Redesigning a three-helix minibinder against a DUF3368 domain-containing protein, one trial at a time

The target here is a bacterial DUF3368 domain-containing protein, and the site is awkward because it is greasy and charged at once. Its helices offer leucines, a valine, a proline and a tryptophan, but these sit among many lysines and arginines, with only a few acidic residues. A binder has to cover the hydrophobic patches without stacking its own positive charge against the target's. The starting minibinder has 89 residues, many of them arginines.

Target sequence: MWVINASPLILLGKLGRNDLLESLARQVIVPQAVFQEVAAGASGDAAMKEALNWASPRVQDDILIPPSILGWDLGAGESQVLAHCLAGGHRAVLDDGEARAAAKVHSVPLVGSLGVILRARKAGLIPAARPLVERLIECGSYLSADLVRKALHKVGE

Starting binder sequence: MSRRSLRRELAERIESYLRLLLNALDNNQPDDDDFDSAEVASDLKSFWRLLRKFFKRSDDGEMFRRLYRLYRELRRKYRRNRRRRRRRR

Here is the predicted structure of the unmutated complex.
């Protein structure tokens, strides 16, 4: 299963493409701390409401965070994502660089919002990655031009 | 468990991961299913920020110097492998 953090949930929700997560992961977990973080930021935003509606049936209770995860001093949502992944052997969906680094140190498999789009393209779920990546940037994702060029090249774009 | 014991454990995990990255770069093993194409560069920046965060007030200079040396070696190898010539500016 995949466990998603707030940033990729918000970004893919703004794209209207949370369906890609369902197709790639089969099952997605939203920790309670992540859901609350998104909800706290959602005052009147229709795209955020849609993300919360998608997330709501996928929410699972927060669990005890291992001391080794607490030591990274990450956000509450990110700590819950890693804790769930360690407990269940899941893949983390993370965009923040420090959270991703912690995942790798703990041998937690991971993917980011950009990676979801690229995997969807490779699987034939979308006809092209470039339009979605451009929209991802417009929605507030901070992706360097060099990263975007390299990522799109890997899928023949 | 004391805070210092936890910090040592995390530093050992960081060291193990940096050595794993060094080995992966030497063996040139790309994972096509991992589409974070600049993951080594992004990882290095993030690890440098985490190292500074851990050791900003650290009294364990030996552990920091060991980790920093590994980080620099990894960064040097990454830059060389990007097919970009190293030239004096």
């Amino acid at each position: 299963m995949w466990v998603i953090n707030a940033s990729p949930l918000i970004l893919l929700g703004k794209l209207g493409r949370n369906d890609l997560l369902e197709s790639l992961a089969r099952q997605v977990i939203v920790p309670q701390a992540v859901f609350q973080e998104v909800a706290a930021g959602a005052s009147g935003d229709a795209a955020m409401k849609e993300a919360l509606n998608w997330a709501s049936p996928r929410v699972q209770d927060d669990i005890l965070i291992p001391p080794s995860i607490l030591g990274w001093d990450l956000g509450a949502g990110e700590s819950q994502v890693l804790a769930h992944c360690l407990a269940g052997g899941h893949r983390a969906v993370l965009d923040d660089g420090e959270a991703r680094a912690a995942a790798k140190v703990h041998s937690v498999p991971l993917v980011g919002s950009l990676g979801v789009i690229l995997r969807a393209r490779k699987a034939g779920l979308i006809p092209a990655a470039r339009p979605l990546v451009e929209r991802l940037i417009e929605c507030g994702s901070y992706l360097s031009a060099d990263l975007v060029r390299k990522a799109l090249h890997k899928v023949g774009e | 468990m004391s805070r210092r014991s936890l910090r040592r454990e995390l530093a050992e995990r960081i060291e193990s991961y940096l050595r794993l990255l060094l080995n992966a770069l030497d063996n040139n093993q790309p994972d096509d299913d991992d589409f974070d194409s600049a993951e080594v560069a992004s990882d290095l920046k993030s690890f440098w920020r985490l190292l500074r965060k851990f050791f900003k007030r650290s009294d364990d200079g030996e552990m920091f110097r060991r980790l920093y040396r590994l980080y620099r070696e990894l960064r040097r190898k990454y830059r060389r492998n990007r097919r970009r010539r190293r030239r004096r500016r």

Everything below is computed, not measured: the structures are models, and each verdict on binding is a prediction read from the modelled interface. Each trial is compared with the working design, meaning the best one so far.

Trial 1. The Tyr78 to Phe mutation spares the binder's predicted affinity for the target. Position 78 is in the binder's helix 3 and has no steady contact with the target as either residue. The change only removes a hydroxyl, so a small effect is reasonable. The working design stays as it was.

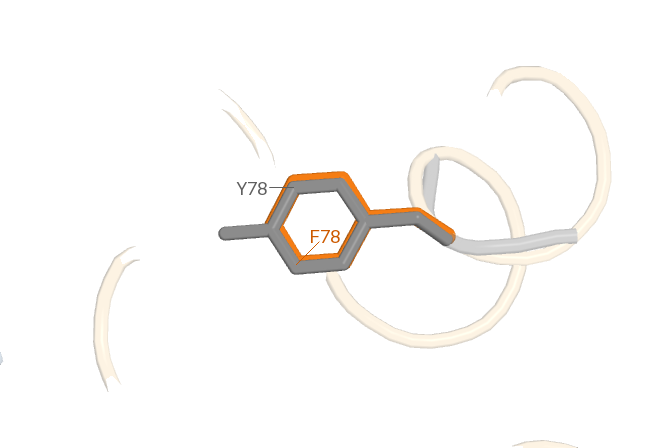
Binder mutation Tyr78 to Phe, with the old side chain in gray and the new one in orange, the old binder laid onto the new pose; no target residue is close enough to be drawn. Only one of the repeated predictions is pictured each time, with dashes for its possible hydrogen bonds; the description keeps to bonds found in a majority of the models.

Trial 2. As a result of Asp32 to Glu, Asp33 to Gln and Ser37 to Gly, predicted affinity holds. The first two positions are in the loop before helix 2, and the third is near the start of that helix. In the working design they only graze target residues Lys122, Arg119 and Lys154, and the replacements do no more. A few hydrophobic contacts elsewhere drop out, without a visible cost. None of the three is kept.

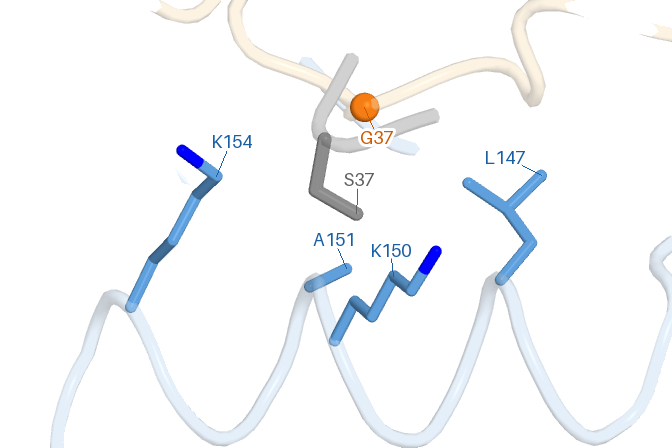
Binder mutation Ser37 to Gly, with target residues Leu147, Lys150, Ala151 and Lys154.

Trial 3. The binder is altered by Ser37 to Thr and Arg82 to Leu. Its predicted grip on the target is thereby kept about as it was. Arg82, in helix 3, sits near the target's Lys150, like charge facing like. Leu82 removes that clash but makes no steady contact of its own, and binder Asp36 loses its salt bridge with target Arg100. Those changes may offset each other. The working design is unchanged.

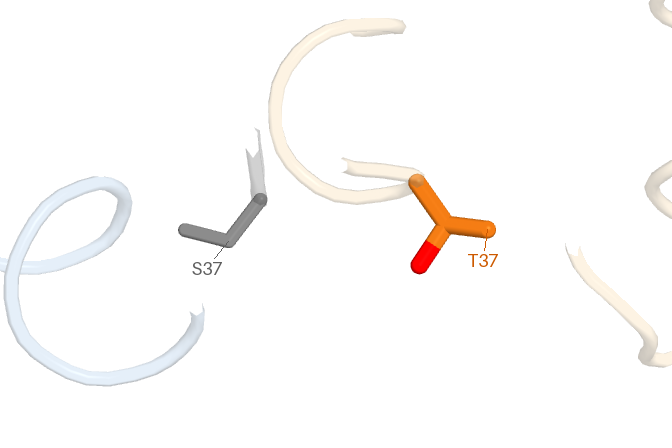
Binder mutation Ser37 to Thr, the old binder laid onto the new pose; no target residue is close enough to be drawn.

Trial 4. Within the binder, the Leu10 to Ala and Leu50 to Val changes increase its predicted affinity for the target. Both residues are trimmed, yet both still touch the target's Trp72, and Val50 also keeps Glu98. Ala10 does give up Ser68. The whole pose shifts, and binder Arg7 gains a salt bridge with target Asp73. Perhaps the smaller side chains let the helices settle differently against Trp72, but the trial can't say which mutation matters. Both are carried forward.

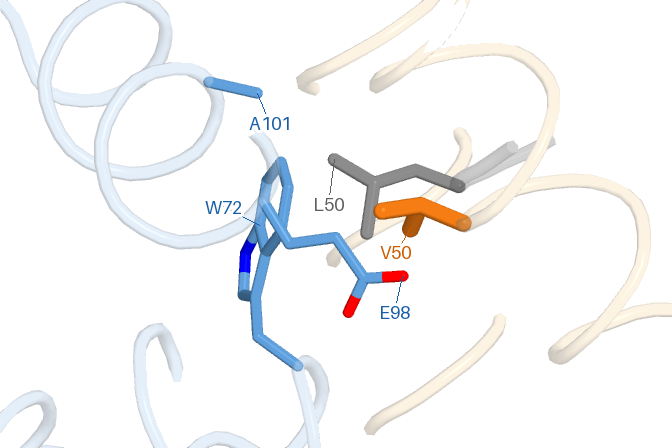
Binder mutation Leu50 to Val, with target residues Trp72, Glu98 and Ala101.

Trial 5. My guess, going by the model, is that Phe35 to Leu strengthens binding. After the shift in pose, Phe35 at the start of helix 2 has no steady contact with the target. Leu35 packs against the target's Leu118 and Arg119, and binder Ser37 picks up a hydrogen bond to Lys154. A smaller, flexible hydrophobic side chain seems to suit this spot better than a flat ring. Leu35 joins the working design.

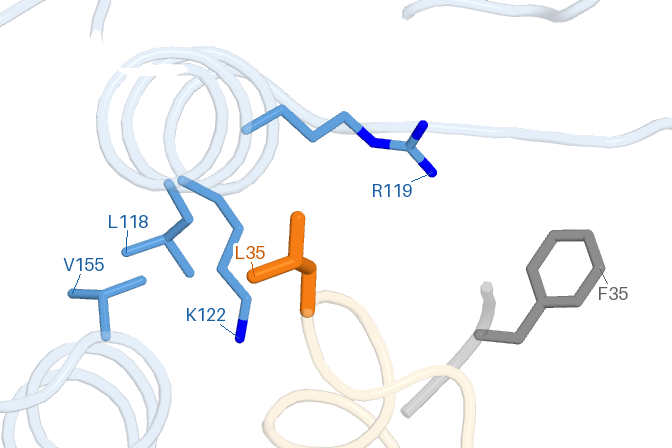
Binder mutation Phe35 to Leu, the old binder laid onto the new pose, with target residues Leu118, Arg119, Lys122 and Val155.

Trial 6. The Arg13 to Ile mutation severely compromises predicted affinity for the target. Arg13, in helix 1, lies against the target's Val105 and His106. With Ile13 the model no longer settles on a dependable placement, so there are no new contacts to interpret. Isoleucine is greasy enough for a valine but gives up arginine's length and charge. That may matter, though the old contacts alone don't explain so large a drop. Arg13 stays.

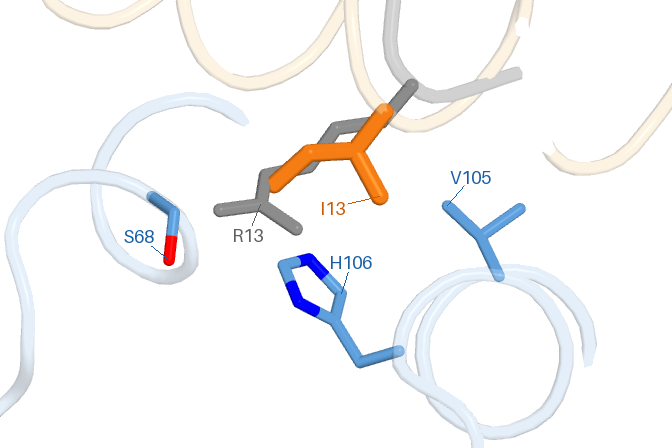
Binder mutation Arg13 to Ile, with target residues Ser68, Val105 and His106.

Trial 7. As a result of Asp34 to Gly, predicted affinity holds. Asp34 is in the loop before helix 2, and its backbone hydrogen-bonds to target Lys154. Gly34 loses that bond and merely comes near Lys150. Several neighbouring contacts go too, while binder Arg49 and Lys53 gain polar ones, with Glu98 and the backbone of Trp72. The likely reading is a trade that comes out even. Asp34 stays.

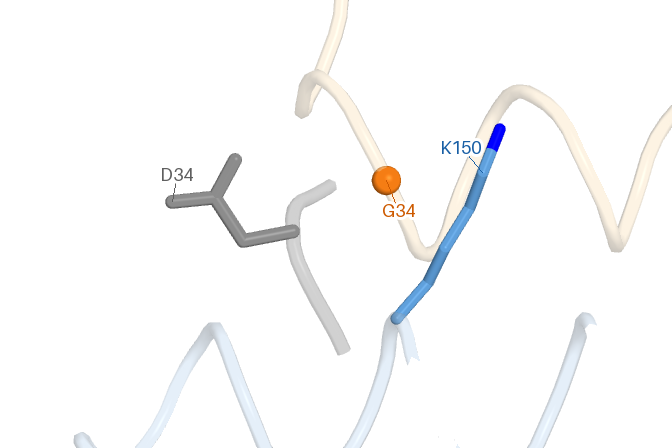
Binder mutation Asp34 to Gly, the old binder laid onto the new pose, with target residue Lys150.

Trial 8. The binder is altered by Arg49 to Lys. Its predicted grip on the target is thereby left much the same. Arg49, in helix 2, has no steady contact in the working design, and Lys49 only brushes the target's Glu98. Since the swap preserves the positive charge, little change is expected. Arg49 stays.

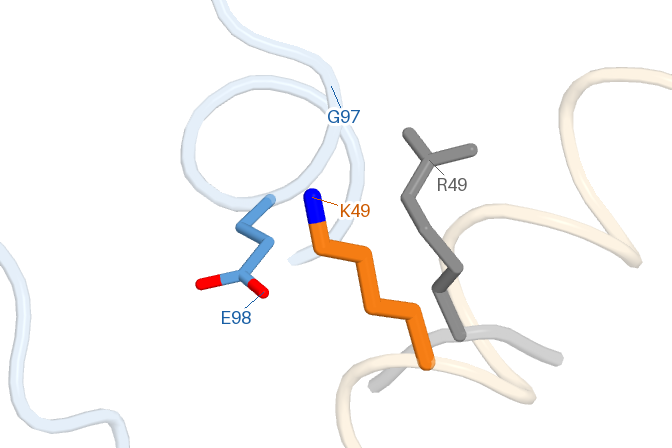
Binder mutation Arg49 to Lys, with target residues Gly97 and Glu98.

Trial 9. Within the binder, the Tyr17 to Lys, Ala38 to Arg and Glu39 to Leu changes sharply decrease its predicted affinity for the target. Tyr17 packs on the target's Lys104 and Val105, Ala38 on Lys150 and Ala151, and Glu39 pairs with Arg100 while touching Leu147. The new model has no trustworthy pose. Two mutations add positive charge beside target lysines and the third removes a negative one, so repulsion is a fair suspect, but the three can't be separated. All are dropped.

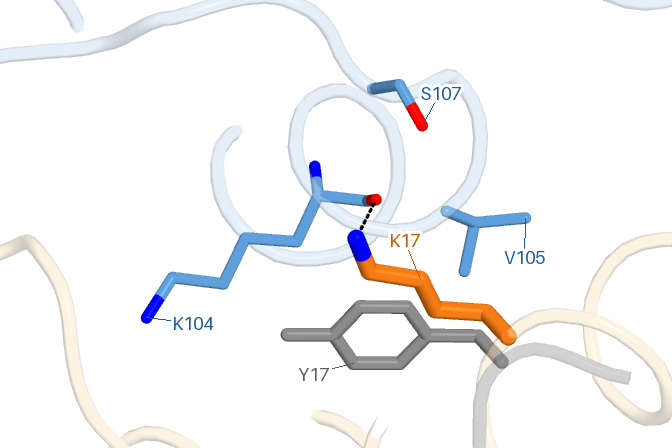
Binder mutation Tyr17 to Lys, with target residues Lys104, Val105 and Ser107.

Trial 10. My guess, from the model, is that Arg7 to Asn together with Val50 to Leu weakens binding badly. Arg7 holds a salt bridge with target Asp73, which neutral asparagine can't replace. Val50 packs on Trp72 and Glu98, and leucine there restores the starting residue in what is now a different pose. Again no reliable placement emerges, and the blame can't be divided. Arg7 and Val50 stay.

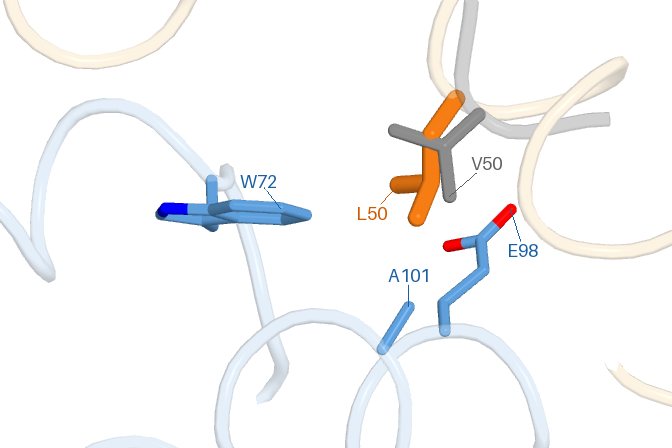
Binder mutation Val50 to Leu, with target residues Trp72, Glu98 and Ala101.

Trial 11. The Glu39 to Lys mutation compromises predicted affinity for the target. Glu39, in helix 2, has a salt bridge with the target's Arg100 and packs on Leu147. Lys39 loses both and ends up near Lys104, positive beside positive. Binder Arg7 and Leu35 also lose their contacts. Charge reversal in a basic neighbourhood is the probable cause. Glu39 stays.

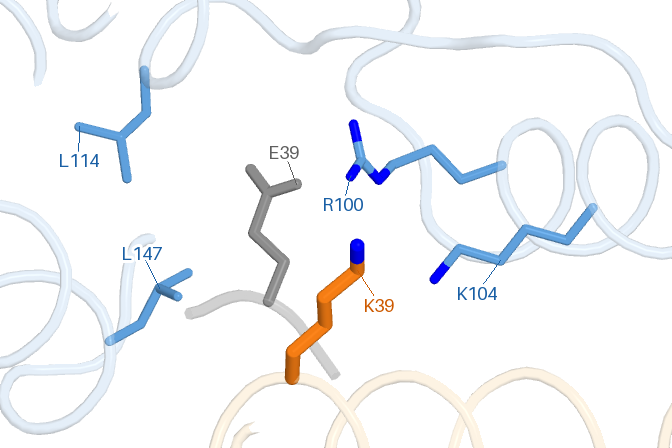
Binder mutation Glu39 to Lys, with target residues Arg100, Lys104, Leu114 and Leu147.

Trial 12. As a result of Asp33 to Asn and Asp43 to Asn, predicted affinity decreases. Position 33 has no steady contact before or after. Asp43, in helix 2, forms salt bridges with the target's Arg100 and Lys104, and Asn43 keeps neither. Losing that negative charge is the likelier culprit, although the two mutations were never split. Both aspartates stay.

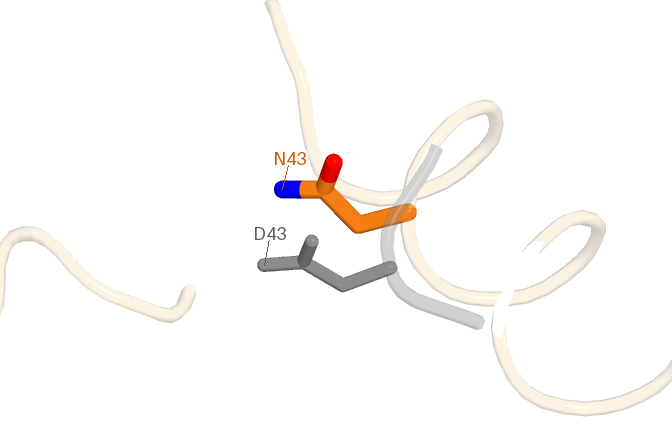
Binder mutation Asp43 to Asn, the old binder laid onto the new pose; no target residue is close enough to be drawn.

Trial 13. The binder is altered by Ser46 to Gly. Its predicted grip on the target is thereby tightened. Ser46, in helix 2, packs on the target's Gly97, while Gly46 just skims Gly97 and Glu98. Binder Lys53 gains a hydrogen bond to the backbone of Trp72, but Arg82 now also sits near Arg149, another like charge. Less bulk may ease the fit, but the contacts don't really account for the gain. Gly46 is carried forward.

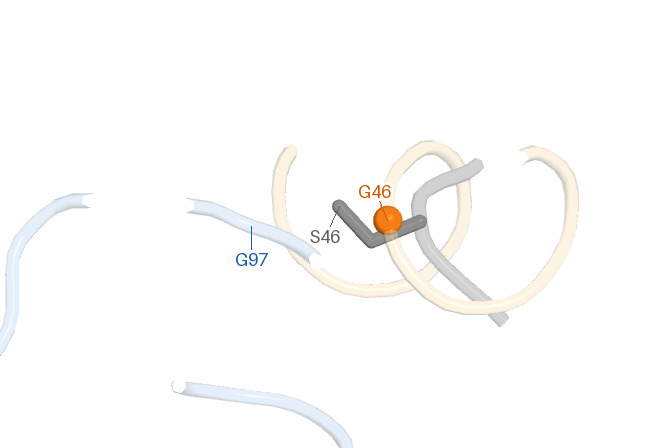
Binder mutation Ser46 to Gly, with target residue Gly97.

Trial 14. Within the binder, the Lys53 to Arg change does not noticeably alter its predicted affinity for the target. Both residues, in helix 2, make a salt bridge with target Glu98 and a hydrogen bond to the backbone of Trp72. Arg53 loses a similar bond to Asp73, while binder Arg89 gains one to His153. The positive charge is what the two share, which fits the flat result. Lys53 stays.

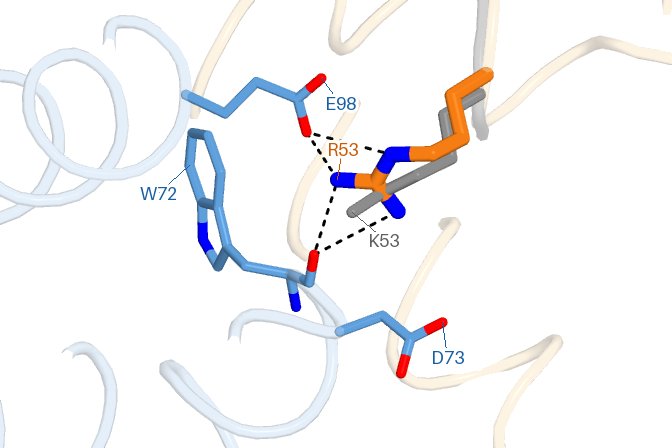
Binder mutation Lys53 to Arg, with target residues Trp72, Asp73 and Glu98.

Trial 15. My guess, again from the model, is that Glu39 to Phe, Phe54 to Leu and Arg82 to Glu together strengthen binding. Phe39 swaps the salt bridge with Arg100 for packing on the target's Leu114, Leu118 and Leu147. Glu82 turns a repulsive spot into a salt bridge with Lys150. Leu54, however, gives up most of Phe54's packing on Gly71 and Trp72. The first two changes look like the helpful ones, but nothing isolates them. All three are carried forward.

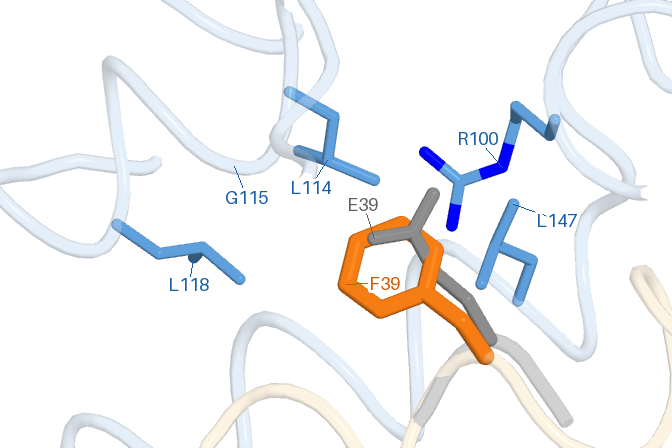
Binder mutation Glu39 to Phe, with target residues Arg100, Leu114, Gly115, Leu118 and Leu147.

Trial 16. The Ala41 to Gln mutation spares predicted affinity for the target. Position 41, in helix 2, is at the fringe of the contact area, and both residues do little more than graze Lys150. The longer polar side chain finds no firm partner, which fits the lack of change. Ala41 stays.

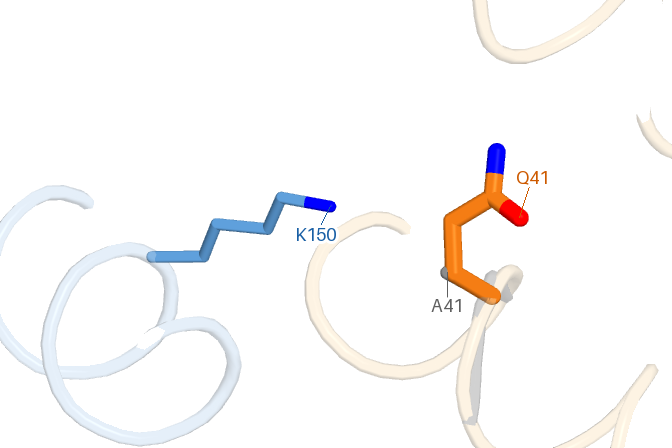
Binder mutation Ala41 to Gln, with target residue Lys150.

Trial 17. As a result of Ala38 to Leu, predicted affinity holds. Ala38 packs on the target's Lys150, and Leu38 extends that to Ala151 and Lys154. In exchange, the hydrogen bonds from binder Asp34 and Ser37 to Lys154 disappear, and Phe39 loses Leu118. Added greasy contact probably just pays for the lost polar ones. Ala38 stays.

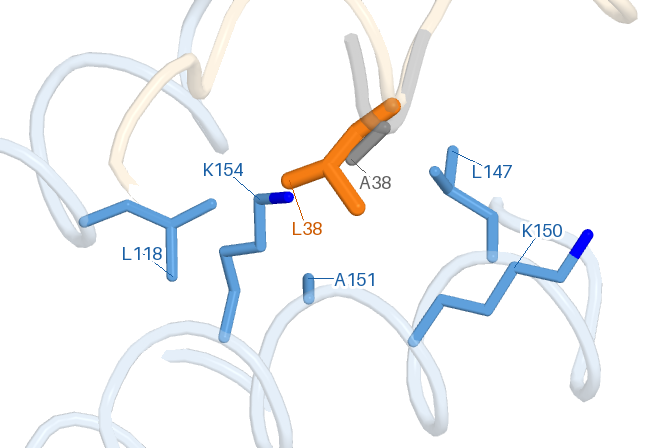
Binder mutation Ala38 to Leu, with target residues Leu118, Leu147, Lys150, Ala151 and Lys154.

Trial 18. The binder is altered by Ala38 to Leu and Asn81 to Trp. Its predicted grip on the target is thereby kept about as it was. Leu38 makes the same wider contacts as when tried alone, and the same two hydrogen bonds to Lys154 vanish. Trp81, in helix 3, doesn't steadily touch the target, so its bulk has nothing to work on. Neither mutation is kept.

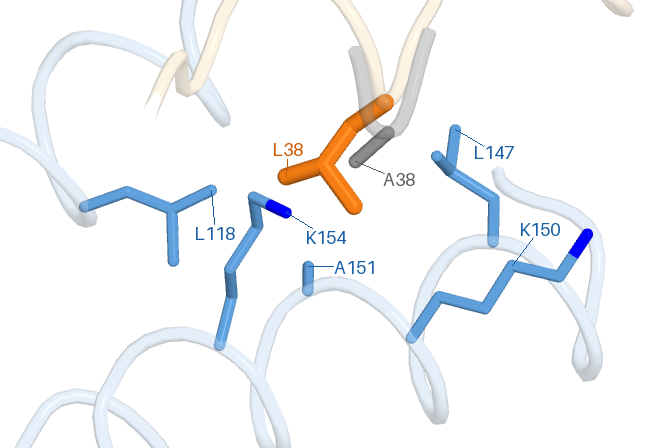
Binder mutation Ala38 to Leu, in the trial that also carries Asn81 to Trp, with target residues Leu118, Leu147, Lys150, Ala151 and Lys154.

That leaves the design from trial 15 as the best overall, with a predicted affinity far better than the start's. It carries Ala10, Leu35, Phe39, Gly46, Val50, Leu54 and Glu82.

Final binder sequence: MSRRSLRREAAERIESYLRLLLNALDNNQPDDDDLDSAFVASDLKGFWRVLRKLFKRSDDGEMFRRLYRLYRELRRKYRRNERRRRRRR

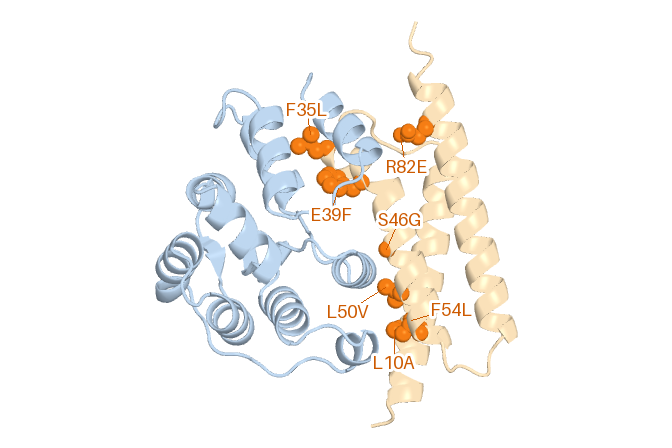
The whole final complex, with the target in pale blue, the binder in pale orange, and the side chains that differ from the start as orange spheres.

So what does this target want from a binder? The predictions favor modest hydrophobic side chains around the target's Trp72, with Ala10 and Val50 as the pair that came in together. Leucine at 35 is the clearest hydrophobic gain, because it was tested alone. Phe39 suits the target's leucine patch in the model, though it arrived with two other mutations.

For charge, they favor matching each neighbour. Binder Asp43 faces Arg100 and Lys104, Glu82 faces Lys150, Arg7 faces Asp73, and a positive residue at 53 faces Glu98, with lysine and arginine about equal there. The support for 7, 43 and 82 comes from combined mutations, so treat it as likely, not settled. Arg13 should be left alone, even though its contacts don't fully say why, and Gly46 is worth keeping on the same terms.

What to avoid is extra positive charge facing the target's basic helices: lysine at 39 is predicted to hurt by itself, and the trio that put lysine at 17 and arginine at 38 does far worse. Bulk at positions that don't reach the target, such as 81, buys nothing visible. At 38, more hydrophobic contact isn't predicted to help when polar contacts with Lys154 are lost along the way.